# Reading a minibinder's interface with Cse2

The target was the CRISPR-associated protein Cse2 from Marichromatium: MAKDTQSQDDDQMQEFRDLHARHAALPNGLQAELRRVDHPDTLRDCAGLYRLFPGVRPTDQQLRQAFLLPWCKEVESAQPLAQRCAEHIHERRIIQMARDTAPQDLIAFRRLLIHLHSQAPVGWLEVARLAQFWSDRCKRRFVEDFYLNLYSLDQGDAA

The starting design was an 84-residue minibinder: GEEEEEEEEEREERRYKKISEIYSLIDKIYSRAKEKGLSDEEVKELIRFGDGGYDEEDELYKLGDEELEEYYEFLEKVLKRLEQ

Modelled complex:
Amino acid sequence: MAKDTQSQDDDQMQEFRDLHARHAALPNGLQAELRRVDHPDTLRDCAGLYRLFPGVRPTDQQLRQAFLLPWCKEVESAQPLAQRCAEHIHERRIIQMARDTAPQDLIAFRRLLIHLHSQAPVGWLEVARLAQFWSDRCKRRFVEDFYLNLYSLDQGDAA
Amino acid sequence: GEEEEEEEEEREERRYKKISEIYSLIDKIYSRAKEKGLSDEEVKELIRFGDGGYDEEDELYKLGDEELEEYYEFLEKVLKRLEQ
């Protein structure tokens, strides 16, 4: 019998939460190693990756998740990532990230998370979903959400 | 030991805070330069740093702590000139 959509979404969210918890439980040295990689492919050389995904060869989706995960302090955030970016990050960086091809697009996206890390807490569940479904369509929607938030800030300033 | 790991972790956090501050400063420079009529390409040249010609995002992970401080100070001077 096929699972319904709600049950499948709940299972997936729990997997993302479990991954966040496994990362937080890593020894500090392994967490630092994961933060210092500058390309998703070099994660395959990190011992921490195999503790995040025990017993499997990590997929490309899982590599993307591990690449972004160290920069997401919170499991959930009250505000969408696109709103955080609109509040703190210049639009040119959003546009450049969207124009980049793989893997430069993901590398640029990670830089946005790093930028926000000290200024606005980033929620993991949203980022994990973006990493799982990372695509040109995903990036286009993110750009749209960014500008909707940016225009809302401008209208608020005018008021 | 554990004390050495905590000191390294604190150093890493200070390092990433500095990187975040550099990104924010570069964003300010782009905003101010746009007000002055400079193109994005012109600004990219203004913020290039070091022997390798680092720009804002390709090289920050490779800089040591002293180089990050020097880059930050360099960018402050760029911004100050644009605010004149």

The binder's first helix lay across a largely basic site. Target Arg92, Arg93 and Arg111 clustered near His90 and His115, Trp71 and Ile114 offered nonpolar surface, and Arg35 and Arg36 lay toward the helix's start. All structures and binding effects described here were computed, not measured in a laboratory.

## The first helix and the target's arginines

The first mutant changed binder aspartate 27 to tyrosine. Asp27 had formed salt bridges with target Arg92 and Arg93, and had rested against His90 and hydrogen-bonded to its backbone. Carrying this mutation, the binder was predicted to interact far more weakly than the starting design. No reliable pose emerged, plausibly because a bulky neutral ring could not replace a carboxylate between two arginines.

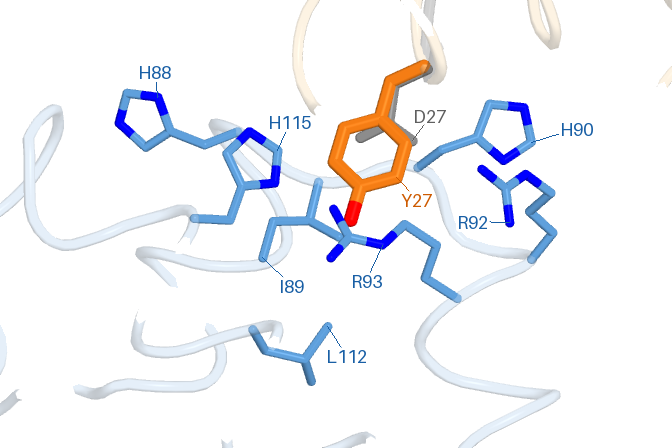
Aspartate 27 (gray) to tyrosine (orange), overlaid on the earlier pose, with target His90, Arg92 and Arg93 in blue. Only one of the repeated predictions is pictured each time, with dashes for its possible hydrogen bonds; the discussion ignores those that don't recur across predictions.

Binder tyrosine 23, which lay against target Arg93, Arg111 and His115, was changed to aspartate. Predicted binding was greatly diminished, and the binder could not be placed with confidence. Even among arginines, a negative charge apparently could not substitute for the ring's broad surface.

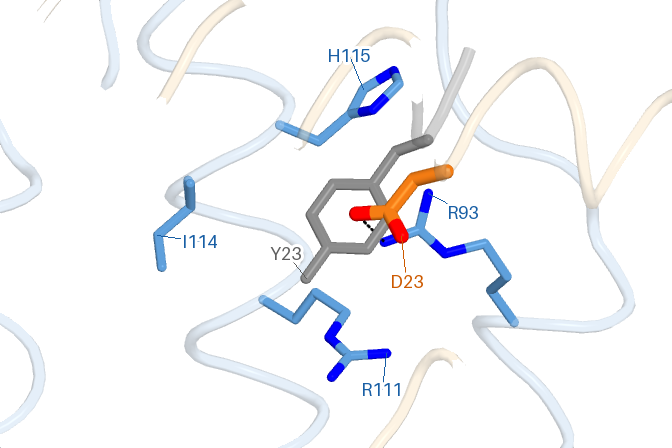
Tyrosine 23 to aspartate, with target Arg93, Arg111 and His115.

Binder glutamate 12, which only grazed target Arg35 and Arg36, became arginine. The modelled interface was likely worse than the starting one. Arg12 pressed against target Arg36, suggesting charge repulsion, and binder Glu9 lost its hydrogen bond to target Asn28.

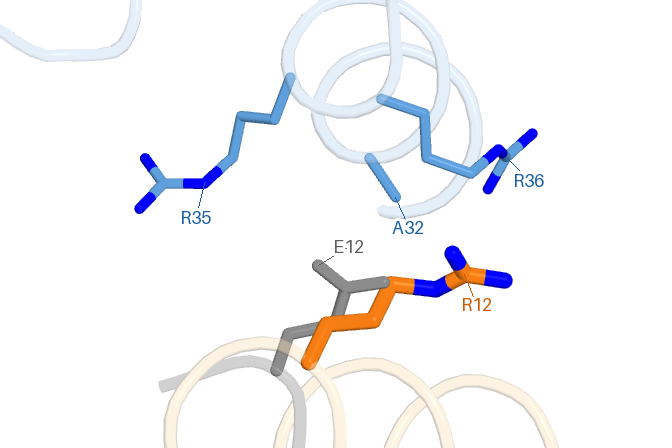
Glutamate 12 to arginine, with target Arg35 and Arg36.

Farther along the helix, binder tyrosine 30, which leaned on target Arg92, became aspartate. Expected binding was sharply reduced. With no dependable pose, the cause could only be inferred: packing against this arginine may have mattered more than offering it another charge.

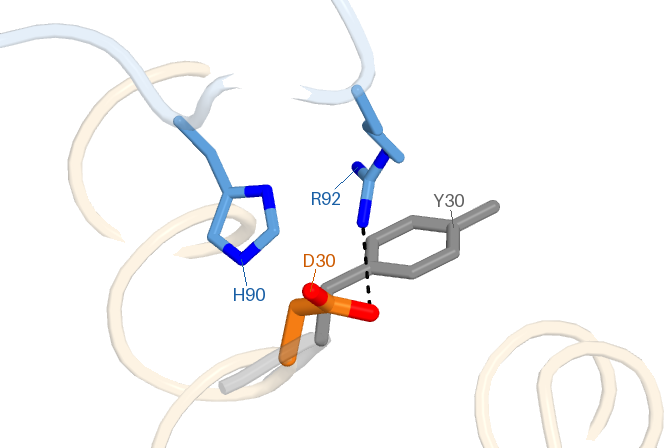
Tyrosine 30 to aspartate, with target His90 and Arg92.

## Around target His115 and Ser118

One mutant combined serine 20 to proline, tyrosine 23 to isoleucine and glutamate 57 to asparagine. Besides Tyr23's ring, this replaced Ser20, hydrogen-bonded to the backbone of target His115, and loop residue Glu57, paired with target Arg93. Here the mutations greatly lowered predicted binding and left the pose uncertain. Proline may have disrupted the helix, but its effect was not isolated.

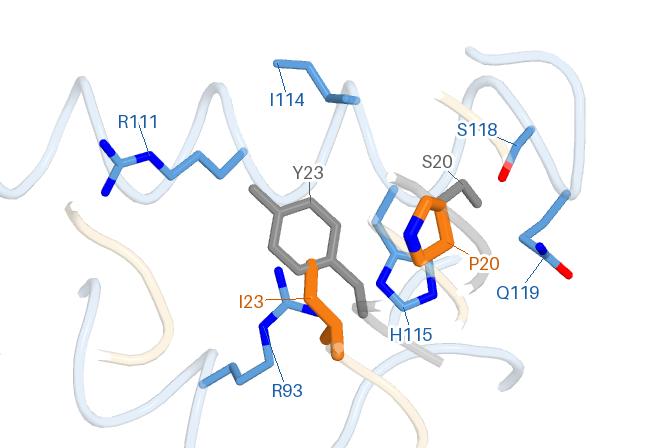
Serine 20 to proline and tyrosine 23 to isoleucine, with target Arg93, Arg111 and His115.

The same contacts were at stake with serine 20 to asparagine, tyrosine 23 to asparagine and glutamate 57 to tyrosine. This binder's computed interaction was far weaker than the starting design's, again without a trustworthy pose. Proline was thus not needed for a large loss at these positions.

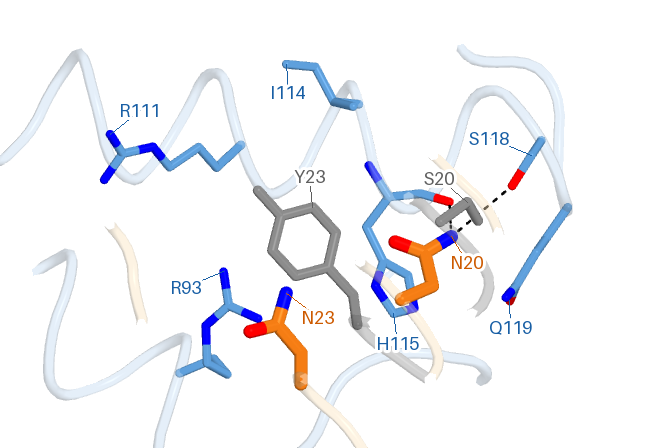
Serine 20 and tyrosine 23 each to asparagine, with target Arg93, His115 and Gln119.

Binder lysine 17, a helix residue touching target Ser118, became arginine. Predicted binding was roughly preserved. Arg17 made the same contact, so either long basic side chain seemed to serve. The starting design remained the best design so far.

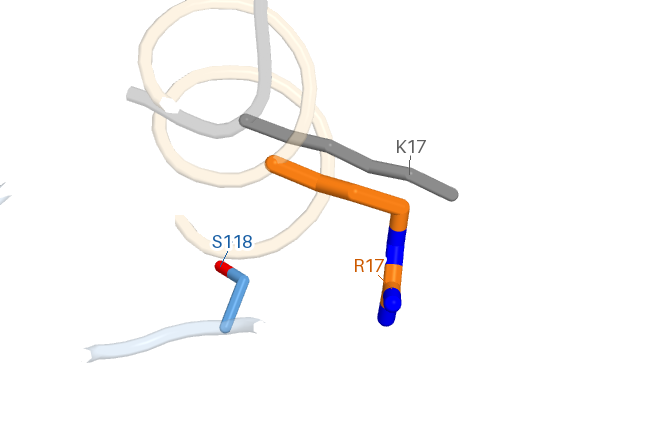
Lysine 17 to arginine, with target Ser118.

## The binder's loop and the neighboring helix

In the binder's loop, tyrosine 61, which sat against target Ile114, became methionine. The predicted interface was far better than the starting one. Met61 reached target Trp71 as well as Ile114, probably because a flexible nonpolar chain fitted this patch better than a rigid ring. This mutant became the best design so far.

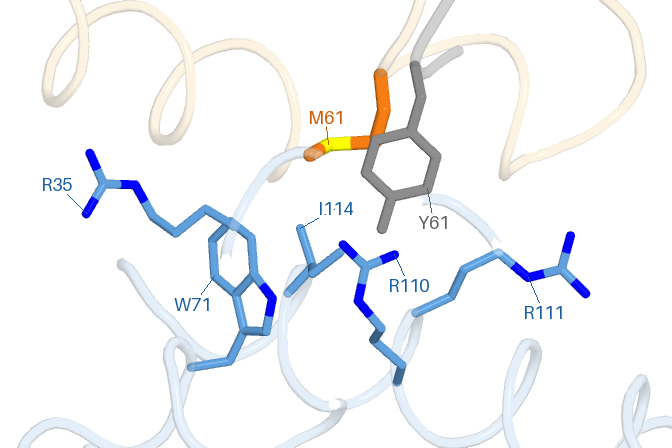
Tyrosine 61 to methionine, with target Trp71 and Ile114.

On that background, tyrosine 23 to phenylalanine removed the hydroxyl from the ring touching target Arg93, Arg111 and His115. Modelled binding was essentially unchanged. Phe23 kept all three contacts, suggesting that the hydroxyl was dispensable, although the binder's loop lost some contact with target Arg92 and Arg111. Tyrosine was retained.

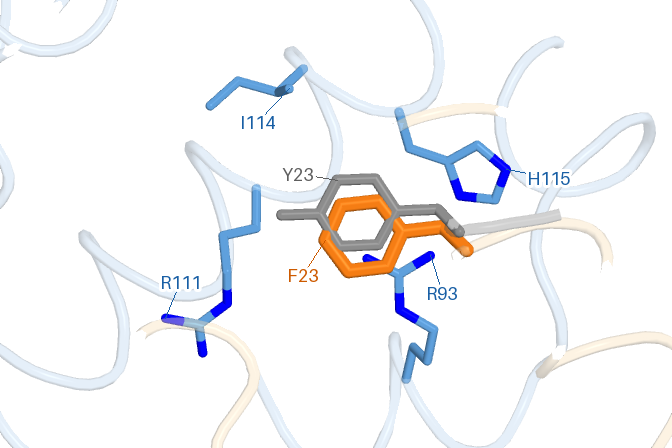
Tyrosine 23 to phenylalanine, with target Arg93, Arg111 and His115.

Next came arginine 11 to glutamate, isoleucine 26 to leucine and glutamate 57 to isoleucine. In the helix, Arg11 had no stable partner and Ile26 only brushed target Arg92, while Glu57 now bridged Arg92 and Arg93. Together the mutations lowered predicted binding and were dropped. Glu11 and Leu26 behaved like their predecessors, but Ile57 scarcely reached the arginines, making the lost salt bridges a plausible but unproven cause.

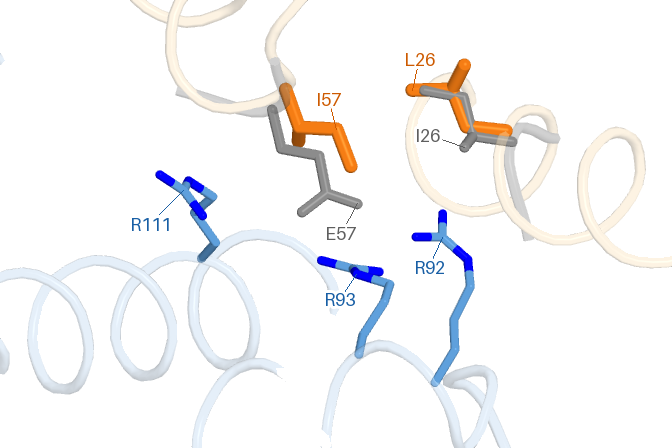
Glutamate 57 to isoleucine and isoleucine 26 to leucine, with target Arg92, Arg93 and Arg111.

Another mutant changed glutamate 13 to aspartate, lysine 17 to threonine and serine 20 to asparagine. Glu13 had lacked a lasting contact, Lys17 had touched target Ser118, and Ser20 had hydrogen-bonded to target His115 and Gln119. With these mutations, the predicted interaction was far weaker than that of the best design so far, and no pose was convincing. Asparagine may have crowded the space around position 20, though the other mutations could have contributed.

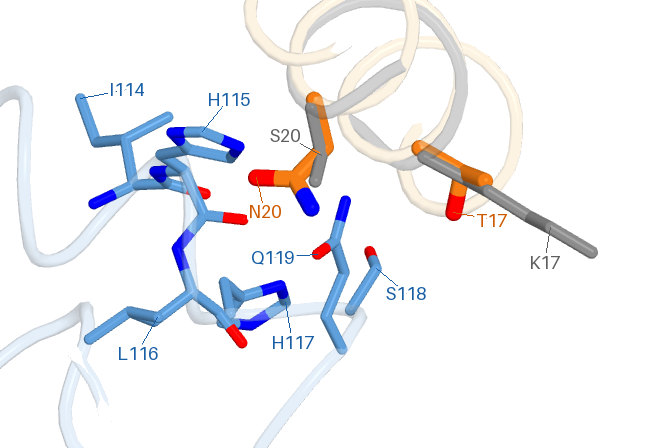
Serine 20 to asparagine and lysine 17 to threonine, overlaid on the earlier pose, with target His115, Ser118 and Gln119.

## The flanks and center of the site

Glutamate 12 to aspartate, serine 31 to threonine and aspartate 58 to tyrosine were made together. In the best design so far, Glu12 paired with target Arg35 and Arg36, Ser31 hydrogen-bonded to target His90, and loop residue Asp58 paired with target Arg111. Predicted binding was enhanced, and all three mutations were carried forward.

Asp12 kept only the Arg35 bridge, Thr31 hardly met His90, and Tyr58 had no consistent partner. Binder Met61 also left target Ile114, among other losses. However, binder Glu13, Tyr16 and the Lys17 backbone gained hydrogen bonds to target His117, Arg35 and Ser118, respectively. The helix may have settled more favorably, but no single mutation could be credited.

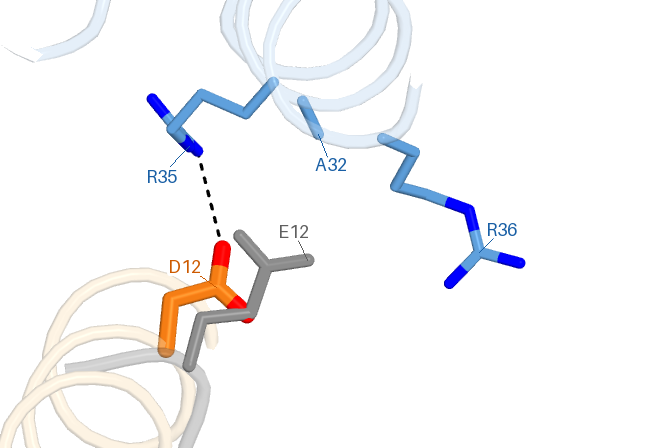
Glutamate 12 to aspartate, with target Arg35 and Arg36.

Binder tyrosine 23, now resting on target Arg93 and His115, became methionine. The computed interface was far worse than that of the best design so far. Met23 touched only His115, and the binder lost polar contacts with target Arg92, Arg111 and Ser118. Since phenylalanine had been tolerated, this position seemed to require an aromatic ring rather than mere hydrophobicity.

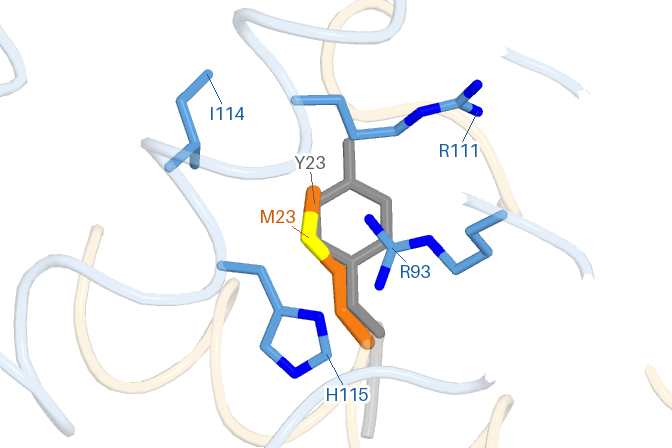
Tyrosine 23 to methionine, with target Arg93 and His115.

Binder glutamate 56, a loop residue salt-bridged to target Arg92, became serine. Expected binding was about the same, and the mutation was not kept. Ser56 made no persistent contact, but binder Glu57 took up a bridge to Arg92, perhaps compensating.

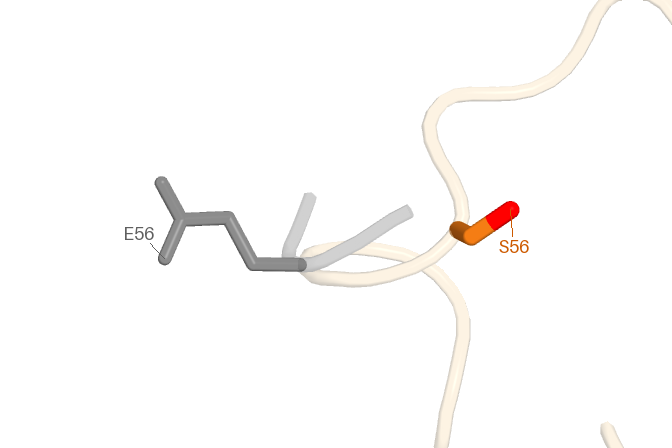
Glutamate 56 to serine, with the old binder overlaid on the new pose and no target residue near enough to draw.

Serine 20 to arginine was combined with isoleucine 26 to proline and glutamate 57 to alanine. Ser20 had bonded to target His115 and Gln119, Ile26 had skimmed Arg92, and Glu57's backbone had bonded to Arg111. Here predicted binding fell steeply, leaving no credible pose. Either a large cation at a close contact or a proline within the helix could have explained this.

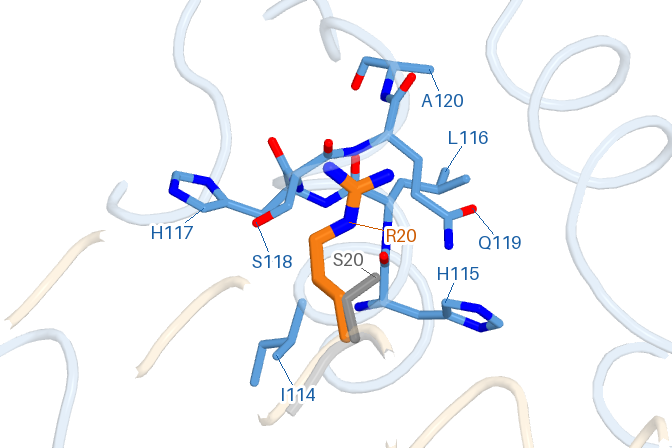
Serine 20 to arginine, overlaid on the earlier pose, with target His115, Ser118 and Gln119.

Serine 20 to alanine removed that same hydrogen-bonding hydroxyl, alongside arginine 48 to aspartate and aspartate 51 to methionine at loop positions without regular target contacts. This binder was predicted to interact far more weakly than the best design so far. Ala20 still touched target His115 but made neither hydrogen bond, and contacts with target His117 and Ser118 were lost elsewhere. The new loop residues stayed unengaged, which pointed to the missing hydroxyl without excluding indirect effects.

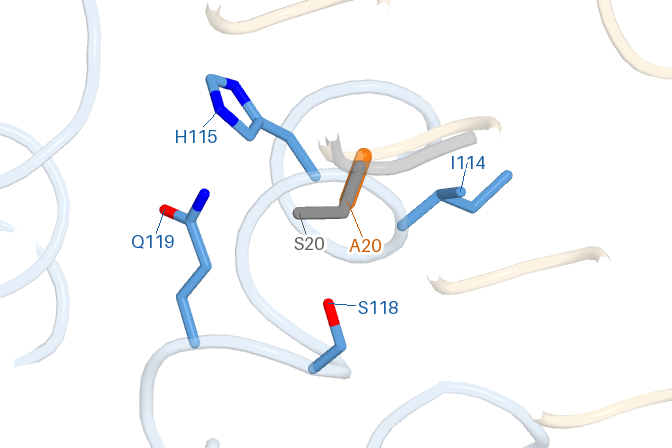
Serine 20 to alanine, with target His115 and Gln119.

## What Cse2 wants from a binder

The best design overall carried tyrosine 61 to methionine, glutamate 12 to aspartate, serine 31 to threonine and aspartate 58 to tyrosine. Its interface was modelled with confidence, and its predicted binding far exceeded that of the start.

Its sequence was: GEEEEEEEEERDERRYKKISEIYSLIDKIYTRAKEKGLSDEEVKELIRFGDGGYDEEYELMKLGDEELEEYYEFLEKVLKRLEQ

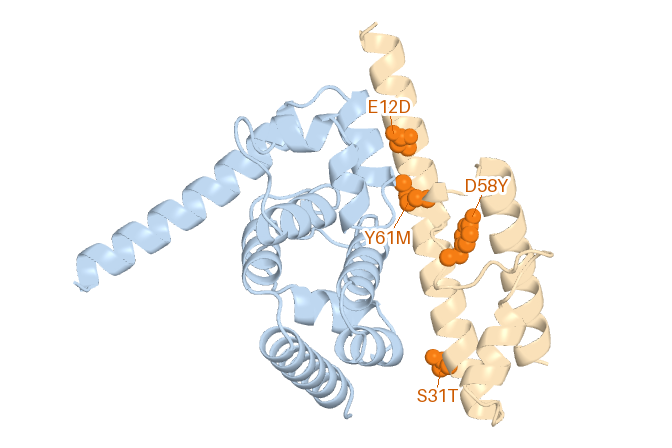
The final complex, with the target pale blue, the binder pale orange and the mutated side chains as orange spheres.

The predictions favored a binder helix with an aromatic ring at position 23 against target Arg93 and His115, aspartate at 27 between Arg92 and Arg93, and tyrosine at 30 on Arg92. They also appeared to favor a small hydrogen-bonding serine at 20, although it was never mutated alone. On the flanks, they preferred an acid at binder position 12 near target Arg35 and a flexible, nonpolar methionine at 61 beside target Trp71, while positions 17 and 56 tolerated the substitutions tried.

They disfavored positive charge at position 12, nonaromatic residues at 23, and the combinations that put proline in the helix. Despite the site's many arginines, they also disfavored trading a well-packed ring for an acid.